Reshaping a minibinder against a Treponema peptidase C39-like protein

The binder covers a surface of this Treponema peptidase C39-like domain-containing protein where a loop presents tyrosine, leucine and valine side chains, bordered by charged residues. All structures here are computed, and each change in binding is a prediction rather than a measurement.

Target sequence: MIDTILKQNSKGMYKDIREVGCFFVSCLTIAQMKEGKTLTVEQYNSLWDEAHKAGYMYERRVLVSDKIINLAFKSLGSSKKAFEVGTDQADFYDWVKSHPDYKKVDACIEKIEQEEGAAYPYHFRVVNKEGELLFDPYSPQVKKGGSERIIWYRIIDKA

Starting binder, 65 residues: MKISDAALEQILRNLIAYGAQRSKRNPKAKKIFKELQRLLKTGKFKKNKKKVQRLIREFLRLVQQ

The predicted pose of the binder on its target:
């Protein structure tokens, strides 16, 4: 399953997705992982366009990531909804287990600092609430130099 | 290409829904967030589209989305 989830640099992805799409692809990955279903290259490109048209992205930057996850759920035929429950936590992994919201964390995206000398300073990837890597949107895996921020989501299923 | 009033309004509403949390540690981002809220509430974003788009870009740069 996770081995069939597409990377941002897969053949046929829009150039913009290939270059700066790691946050966007991380969002789509969460939906695919929760549903046990995968999206095609054509769906990645279409969801990129749809996210911009809906105002969830602006000029290639993610504005509201939980709404992008929800576009992907809808494309997969799911009734699930993600809601962002926290972000901007410098020491997320050290204190979050004691935080009342820990039980609400169903998915996470980490913004990492790349190692010194990398072509880009940051990268986004899917992690669990213990901070362990679940999926890197880029192949080969981007090496982590540090953690800049984490975003956590609650996922509710009404079905 | 010129952005429509409706499209820019939607972007502003989305940004305001989530922007307080992203800007709370960044005084410059917080100032921009408050100005964007004012422009949406007063409807003045319609007459100031270039300024609003510039402010959105700077906000997103400051909060690193």
């Amino acid at each position: 399953m996770i081995d069939t989830i597409l990377k941002q640099n897969s053949k046929g992805m829009y150039k913009d997705i290939r270059e700066v799409g790691c946050f966007f692809v991380s969002c789509l990955t969460i939906a695919q992982m929760k549903e046990g279903k995968t999206l095609t290259v054509e769906q990645y490109n279409s969801l990129w366009d749809e996210a911009h048209k809906a105002g969830y992205m602006y000029e290639r930057r993610v504005l509201v990531s939980d709404k992008i996850i929800n576009l992907a759920f809808k494309s997969l035929g799911s009734s699930k909804k993600a809601f962002e429950v926290g972000t901007d936590q410098a020491d997320f992994y050290d204190w979050v287990k004691s935080h009342p919201d820990y039980k609400k964390v169903d998915a996470c995206i980490e913004k990492i600092e790349q190692e010194e000398g990398a072509a880009y300073p940051y990268h986004f990837r899917v992690v669990n609430k213990e901070g362990e890597l679940l999926f890197d949107p880029y192949s080969p895996q981007v090496k982590k130099g540090g953690s800049e921020r984490i975003i956590w989501y609650r996922i509710i299923d009404k079905a | 290409m010129k952005i429509s009033d409706a499209a820019l309004e939607q972007i502003l509403r989305n940004l305001i829904a989530y922007g307080a949390q992203r800007s709370k540690r960044n005084p410059k981002a917080k100032k921009i967030f408050k100005e964007l809220q004012r422009l949406l509430k007063t409807g003045k974003f319609k007459k100031n589209k270039k300024k609003v788009q510039r402010l959105i870009r700077e906000f997103l740069r400051l909060v690193q989305q």

In the binder's first helix, Ile11 rests against target Tyr58 and Leu63, while Asn14 and Tyr18 meet target Val64. From the third helix, Ile56, Arg57 and Leu60 reach the same loop. Each mutant is built on the best design so far and compared with it.

What happens with I11H and Y18I in the first helix?

Result: The mutant ranks far lower and is dropped. Ile11 lay against target Tyr58 and Leu63, and Tyr18 hydrogen-bonded to target Asp66. Histidine is more polar and isoleucine cannot make that bond, so either could matter, but the mutant cannot be placed reliably on the target.

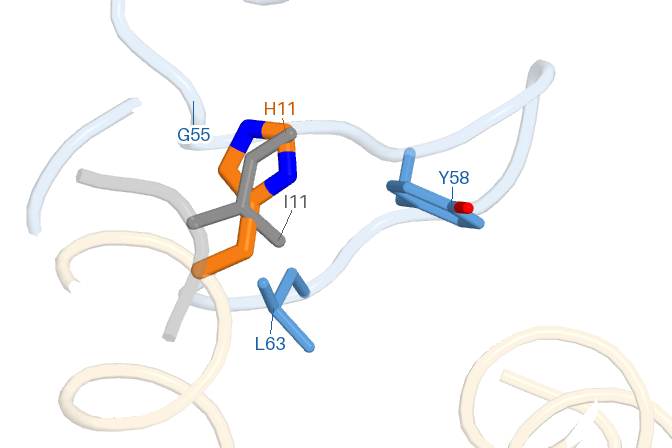
I11H beside target Gly55, Tyr58 and Leu63, with the old side chain gray, the new one orange and target residues blue. In every panel, a dashed line is a polar contact in that particular model; only those that persist from model to model count as bonds in the text.

How does A7L, early in the first helix, fare?

Result: Predicted binding is stronger, and A7L is kept. Alanine had no lasting contact, whereas leucine grazes target His52 through Gly55. Binder Ile11 gains contact with target Gly55, though Tyr18 stops resting against target Asp66. The longer nonpolar side chain probably extends the covered surface.

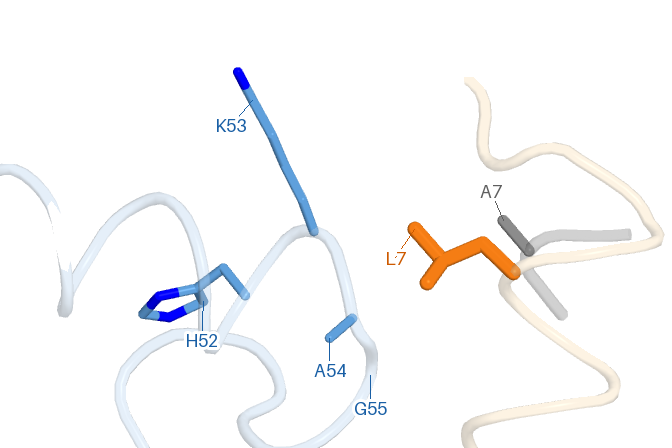
A7L with target His52, Lys53, Ala54 and Gly55.

What do L60M and V63D do in the third helix?

Result: The modelled interaction gets weaker, so neither stays. Methionine keeps leucine's contacts with target Arg61 and Leu63 but loses Tyr58. Asp63 makes a backbone hydrogen bond with target Arg149, which valine only brushed. The lost Tyr58 contact or the added charge may be responsible.

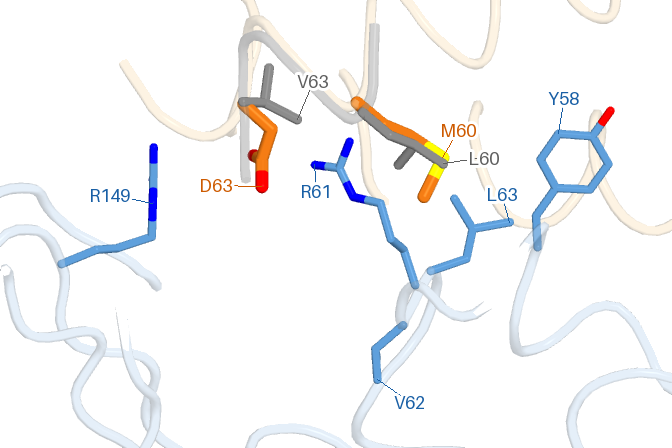
L60M and V63D with target Tyr58, Arg61, Leu63 and Arg149.

What follows from combining Y18V, Q21R and Q65P?

Result: This is a better predicted binder, and all three carry forward. Val18 still meets target Val64 but gives up the hydrogen bond to Asp66. Arg21 trades glutamine's contacts with target Thr87 for a salt bridge to Glu84. At the binder's tail, Pro65 lies against target Phe23, replacing backbone hydrogen bonds to Lys111 and Tyr122. Both the charge pair and the nonpolar contact could help.

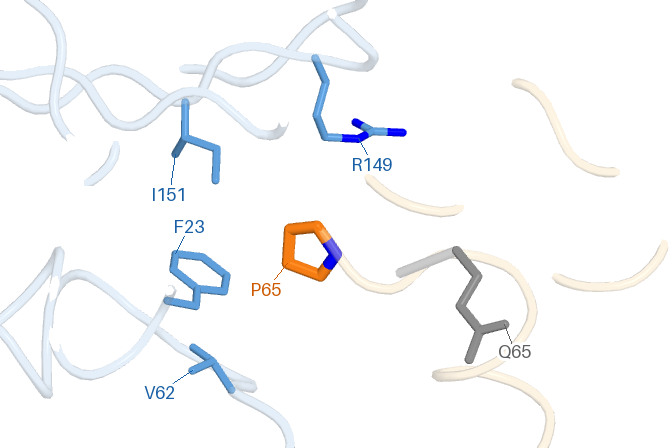
Q65P with target Phe23, Val62, Arg149 and Ile151, the old binder superimposed on the new pose.

How about L7F with R57N?

Result: Predicted binding is much weaker, and both are discarded. Phe7 settles against target Gly55, which leucine grazed. Asn57 touches target Tyr58 and hydrogen-bonds to Glu59, but lacks arginine's salt bridge to that glutamate. Losing the charge pair is a plausible cause, although the bulkier Phe7 may contribute.

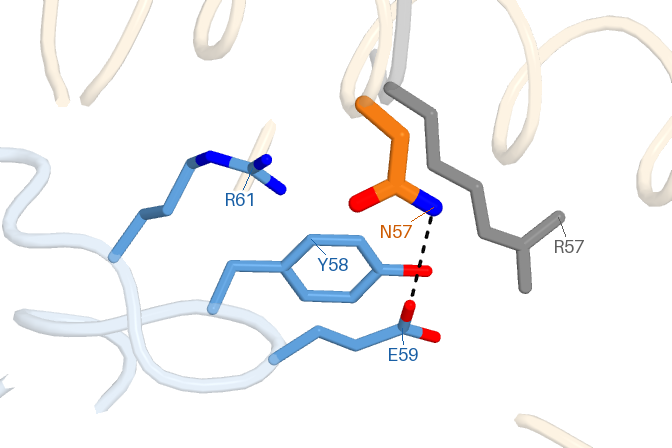
R57N with target Tyr58, Glu59 and Arg61.

What if the first helix takes L7N, R21N and R22H?

Result: The mutant ranks lower and is set aside. Asn7 loses leucine's light contacts, and both arginine salt bridges to target Glu84 disappear. Asn21 only skims target Thr87, while His22 hydrogen-bonds to target Glu84 and Arg149 and touches Thr87 and Ile151. These contacts apparently fail to repay the losses.

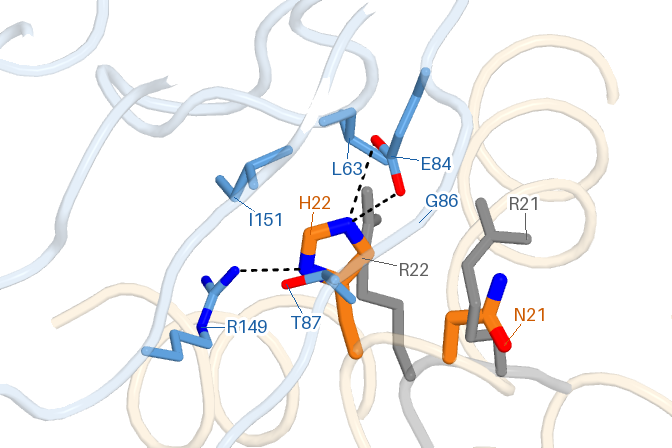
R22H and R21N with target Glu84, Thr87, Arg149 and Ile151.

What does L60F do?

Result: It is predicted to bind more weakly, so this mutant is dropped. Phenylalanine meets target Tyr58, Arg61 and Leu63, just as leucine did. Elsewhere, binder Gln64 loses its backbone hydrogen bond to target Lys111, and binder Arg25 gains a salt bridge to target Asp91. The contacts give no clear explanation.

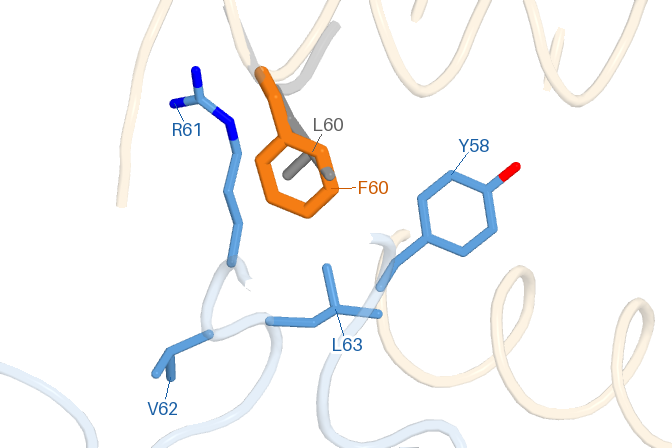
L60F with target Tyr58, Arg61, Val62 and Leu63.

How do L7D, N14Y and P65E fare together?

Result: The modelled interaction gets much weaker, and none is retained. Asp7 makes no lasting contact. Tyr14 spreads over more of the target but loses asparagine's hydrogen bond to the backbone of target Gly55. Glu65 exchanges proline's contact with target Phe23 for a salt bridge to Arg61. Any of these losses could outweigh the gains.

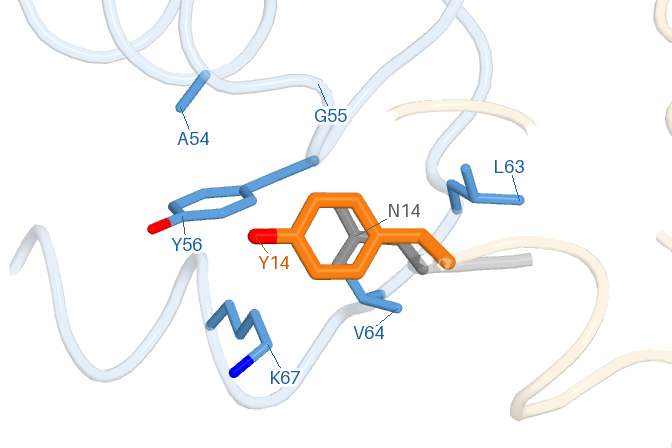
N14Y with target Gly55, Tyr56, Leu63, Val64 and Lys67.

What comes of N14D, R57D and Q64F?

Result: This is a far poorer predicted binder and is rejected. Its placement is too uncertain to assign contacts. Previously, Asn14 hydrogen-bonded to target Gly55, Arg57 paired with target Glu59, and the backbone of Gln64 bonded to target Lys111. Aspartate lacks asparagine's side-chain hydrogen-bond donor, and at position 57 it might repel the glutamate.

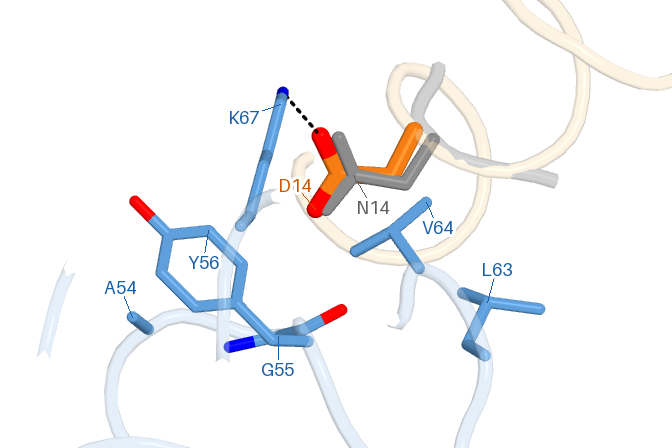
N14D with target Gly55, Val64 and Lys67.

What is the effect of I11V?

Result: Predicted binding is about the same, and Ile11 stays. Valine preserves the contacts with target Gly55 and Tyr58 and also meets Leu63, suggesting that either branched nonpolar side chain fits here.

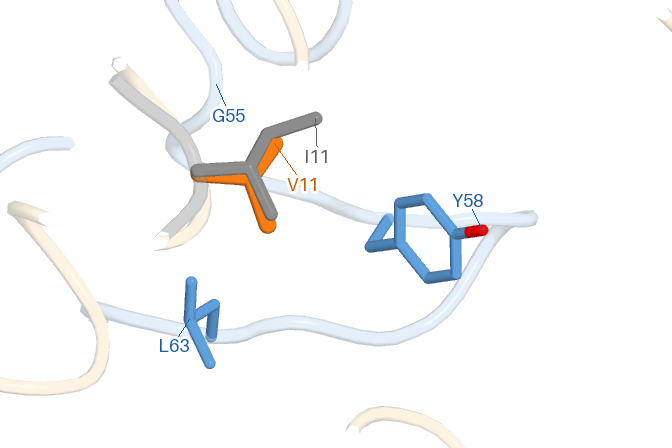
I11V with target Gly55, Tyr58 and Leu63.

How does F59W in the third helix compare?

Result: The mutant is predicted to bind more tightly and becomes the best design so far. Phenylalanine made no consistent target contact, while the larger tryptophan just reaches target Leu63. Extra nonpolar coverage may help, though so light a touch is an incomplete explanation.

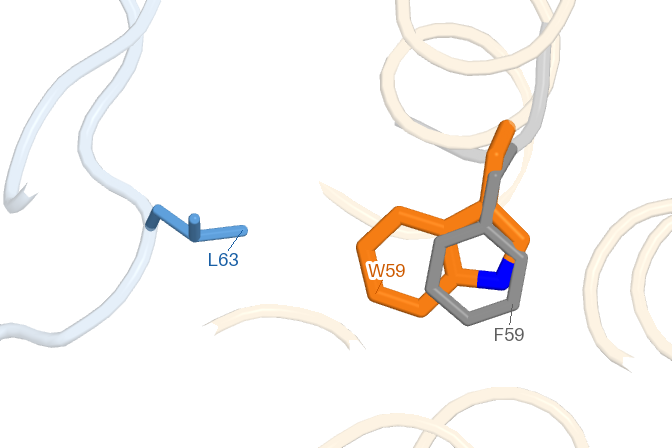
F59W with target Leu63.

What happens when K24R accompanies L60F?

Result: The mutant ranks higher, and both are adopted. Arg24, in the first helix, brushes target Asp88, where lysine had no regular partner. Leu60 touched target Tyr58 and Arg61; Phe60 adds Val62 and Leu63 of the target but loses a backbone hydrogen bond to Arg61. Binder Trp59 also settles against target Leu63. Since L60F alone ranked lower earlier, its value may depend on neighbouring Trp59, or the gain may come from Arg24.

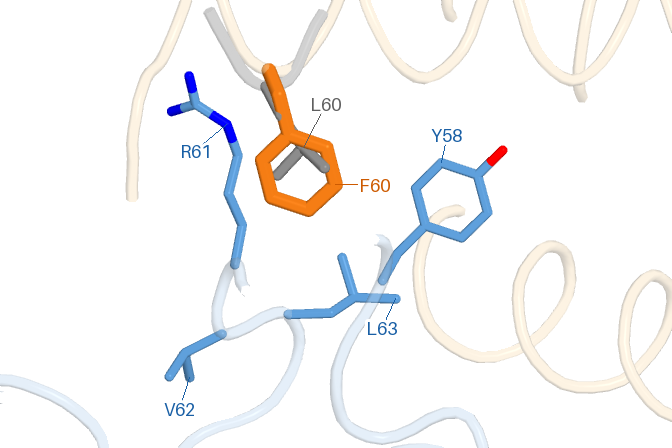
L60F beside target Tyr58, Arg61, Val62 and Leu63.

What does I11R change?

Result: Predicted binding is far weaker, so isoleucine remains. Arginine still meets target Tyr58 but loses Gly55. Although binder Asn14 gains a hydrogen bond to target Lys67, binder Leu15, Gln53 and Arg57 lose contacts with target Leu63, Tyr58 and Glu59, respectively. A long, charged side chain in this nonpolar spot seems to unsettle both contacting helices.

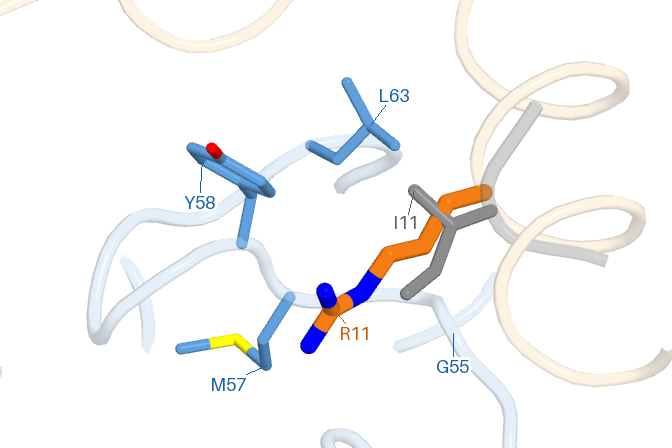
I11R with target Gly55, Met57, Tyr58 and Leu63.

And W59E?

Result: The mutant ranks much lower, and tryptophan stays. Glutamate loses the contact with target Leu63. The original phenylalanine also lacked it, so placing a charge at a formerly aromatic position may carry a further cost.

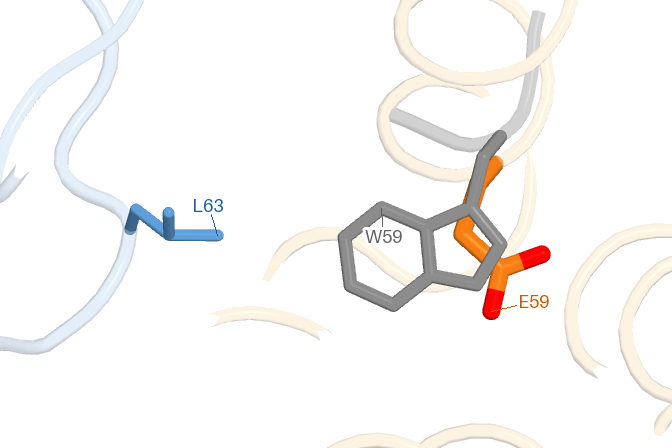
W59E with target Leu63.

What do Q10R and A17E do along the first helix?

Result: The modelled interaction gets stronger, and both are kept. Gln10 only grazed target Ala54; arginine rests against it and hydrogen-bonds to the backbone of target Lys53. Glu17 forms a salt bridge with target Lys67, where alanine had no partner, and binder Asn14 now bonds to that lysine too. Either longer side chain could help by reaching polar groups around the loop.

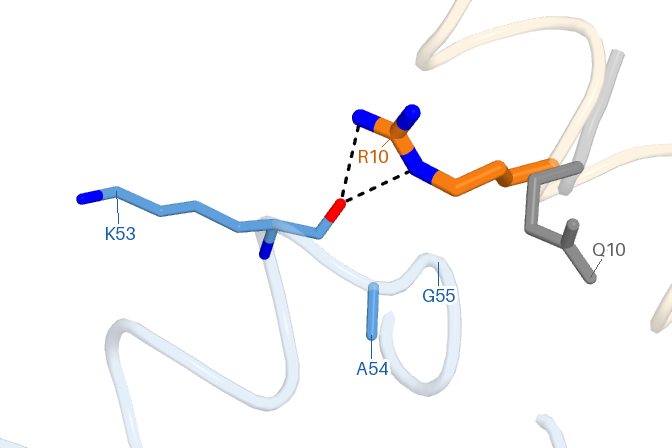
Q10R with target Lys53, Ala54 and Gly55.

How does I11V fare with K31A?

Result: The ranking is essentially unchanged, and neither is adopted. Val11 keeps contact with target Tyr58 but loses Gly55, while binder Asn14 gains a hydrogen bond to the backbone of target Ala54. Position 31, in the second helix, has no lasting target contact as lysine or alanine.

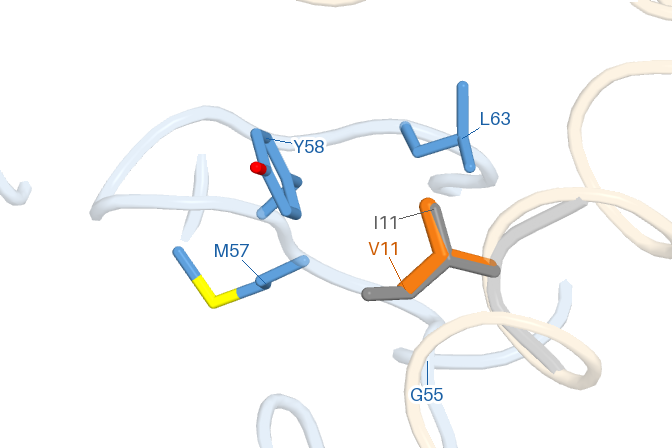
I11V with target Gly55, Met57, Tyr58 and Leu63.

The best design overall carries A7L, Q10R, A17E, Y18V, Q21R, K24R, F59W, L60F and Q65P. It ranks far above the start, and its interface is predicted with confidence.

Final sequence: MKISDALLERILRNLIEVGARRSRRNPKAKKIFKELQRLLKTGKFKKNKKKVQRLIREWFRLVQP

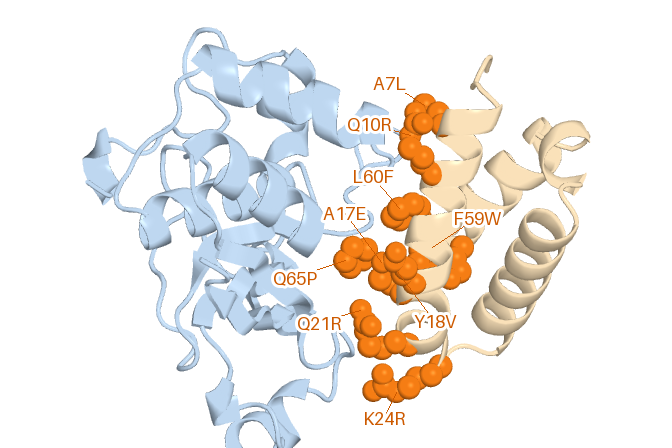
The final complex, with the target pale blue, the binder pale orange and side chains that differ from the start as orange spheres.

The predictions favor a nonpolar centre over target Tyr58 and Leu63: isoleucine or valine at binder position 11 and tryptophan at 59, alongside Leu15 and Ile56. Position 60 suits leucine or phenylalanine, the latter favored only in a design with Trp59 and Arg24. At the edges, Leu7 meets target Lys53 and Pro65 meets target Phe23.

Around that centre, they favor complementary polar groups: arginines at binder positions 21 and 22 for target Glu84, Arg57 for target Glu59, Glu17 for target Lys67, and Arg10 and Asn14 for the target backbone. These preferences are less certain because the replacements came in groups. The predictions argue most clearly against arginine at 11 and glutamate at 59, and more tentatively against giving up the salt bridges to target Glu59 and Glu84.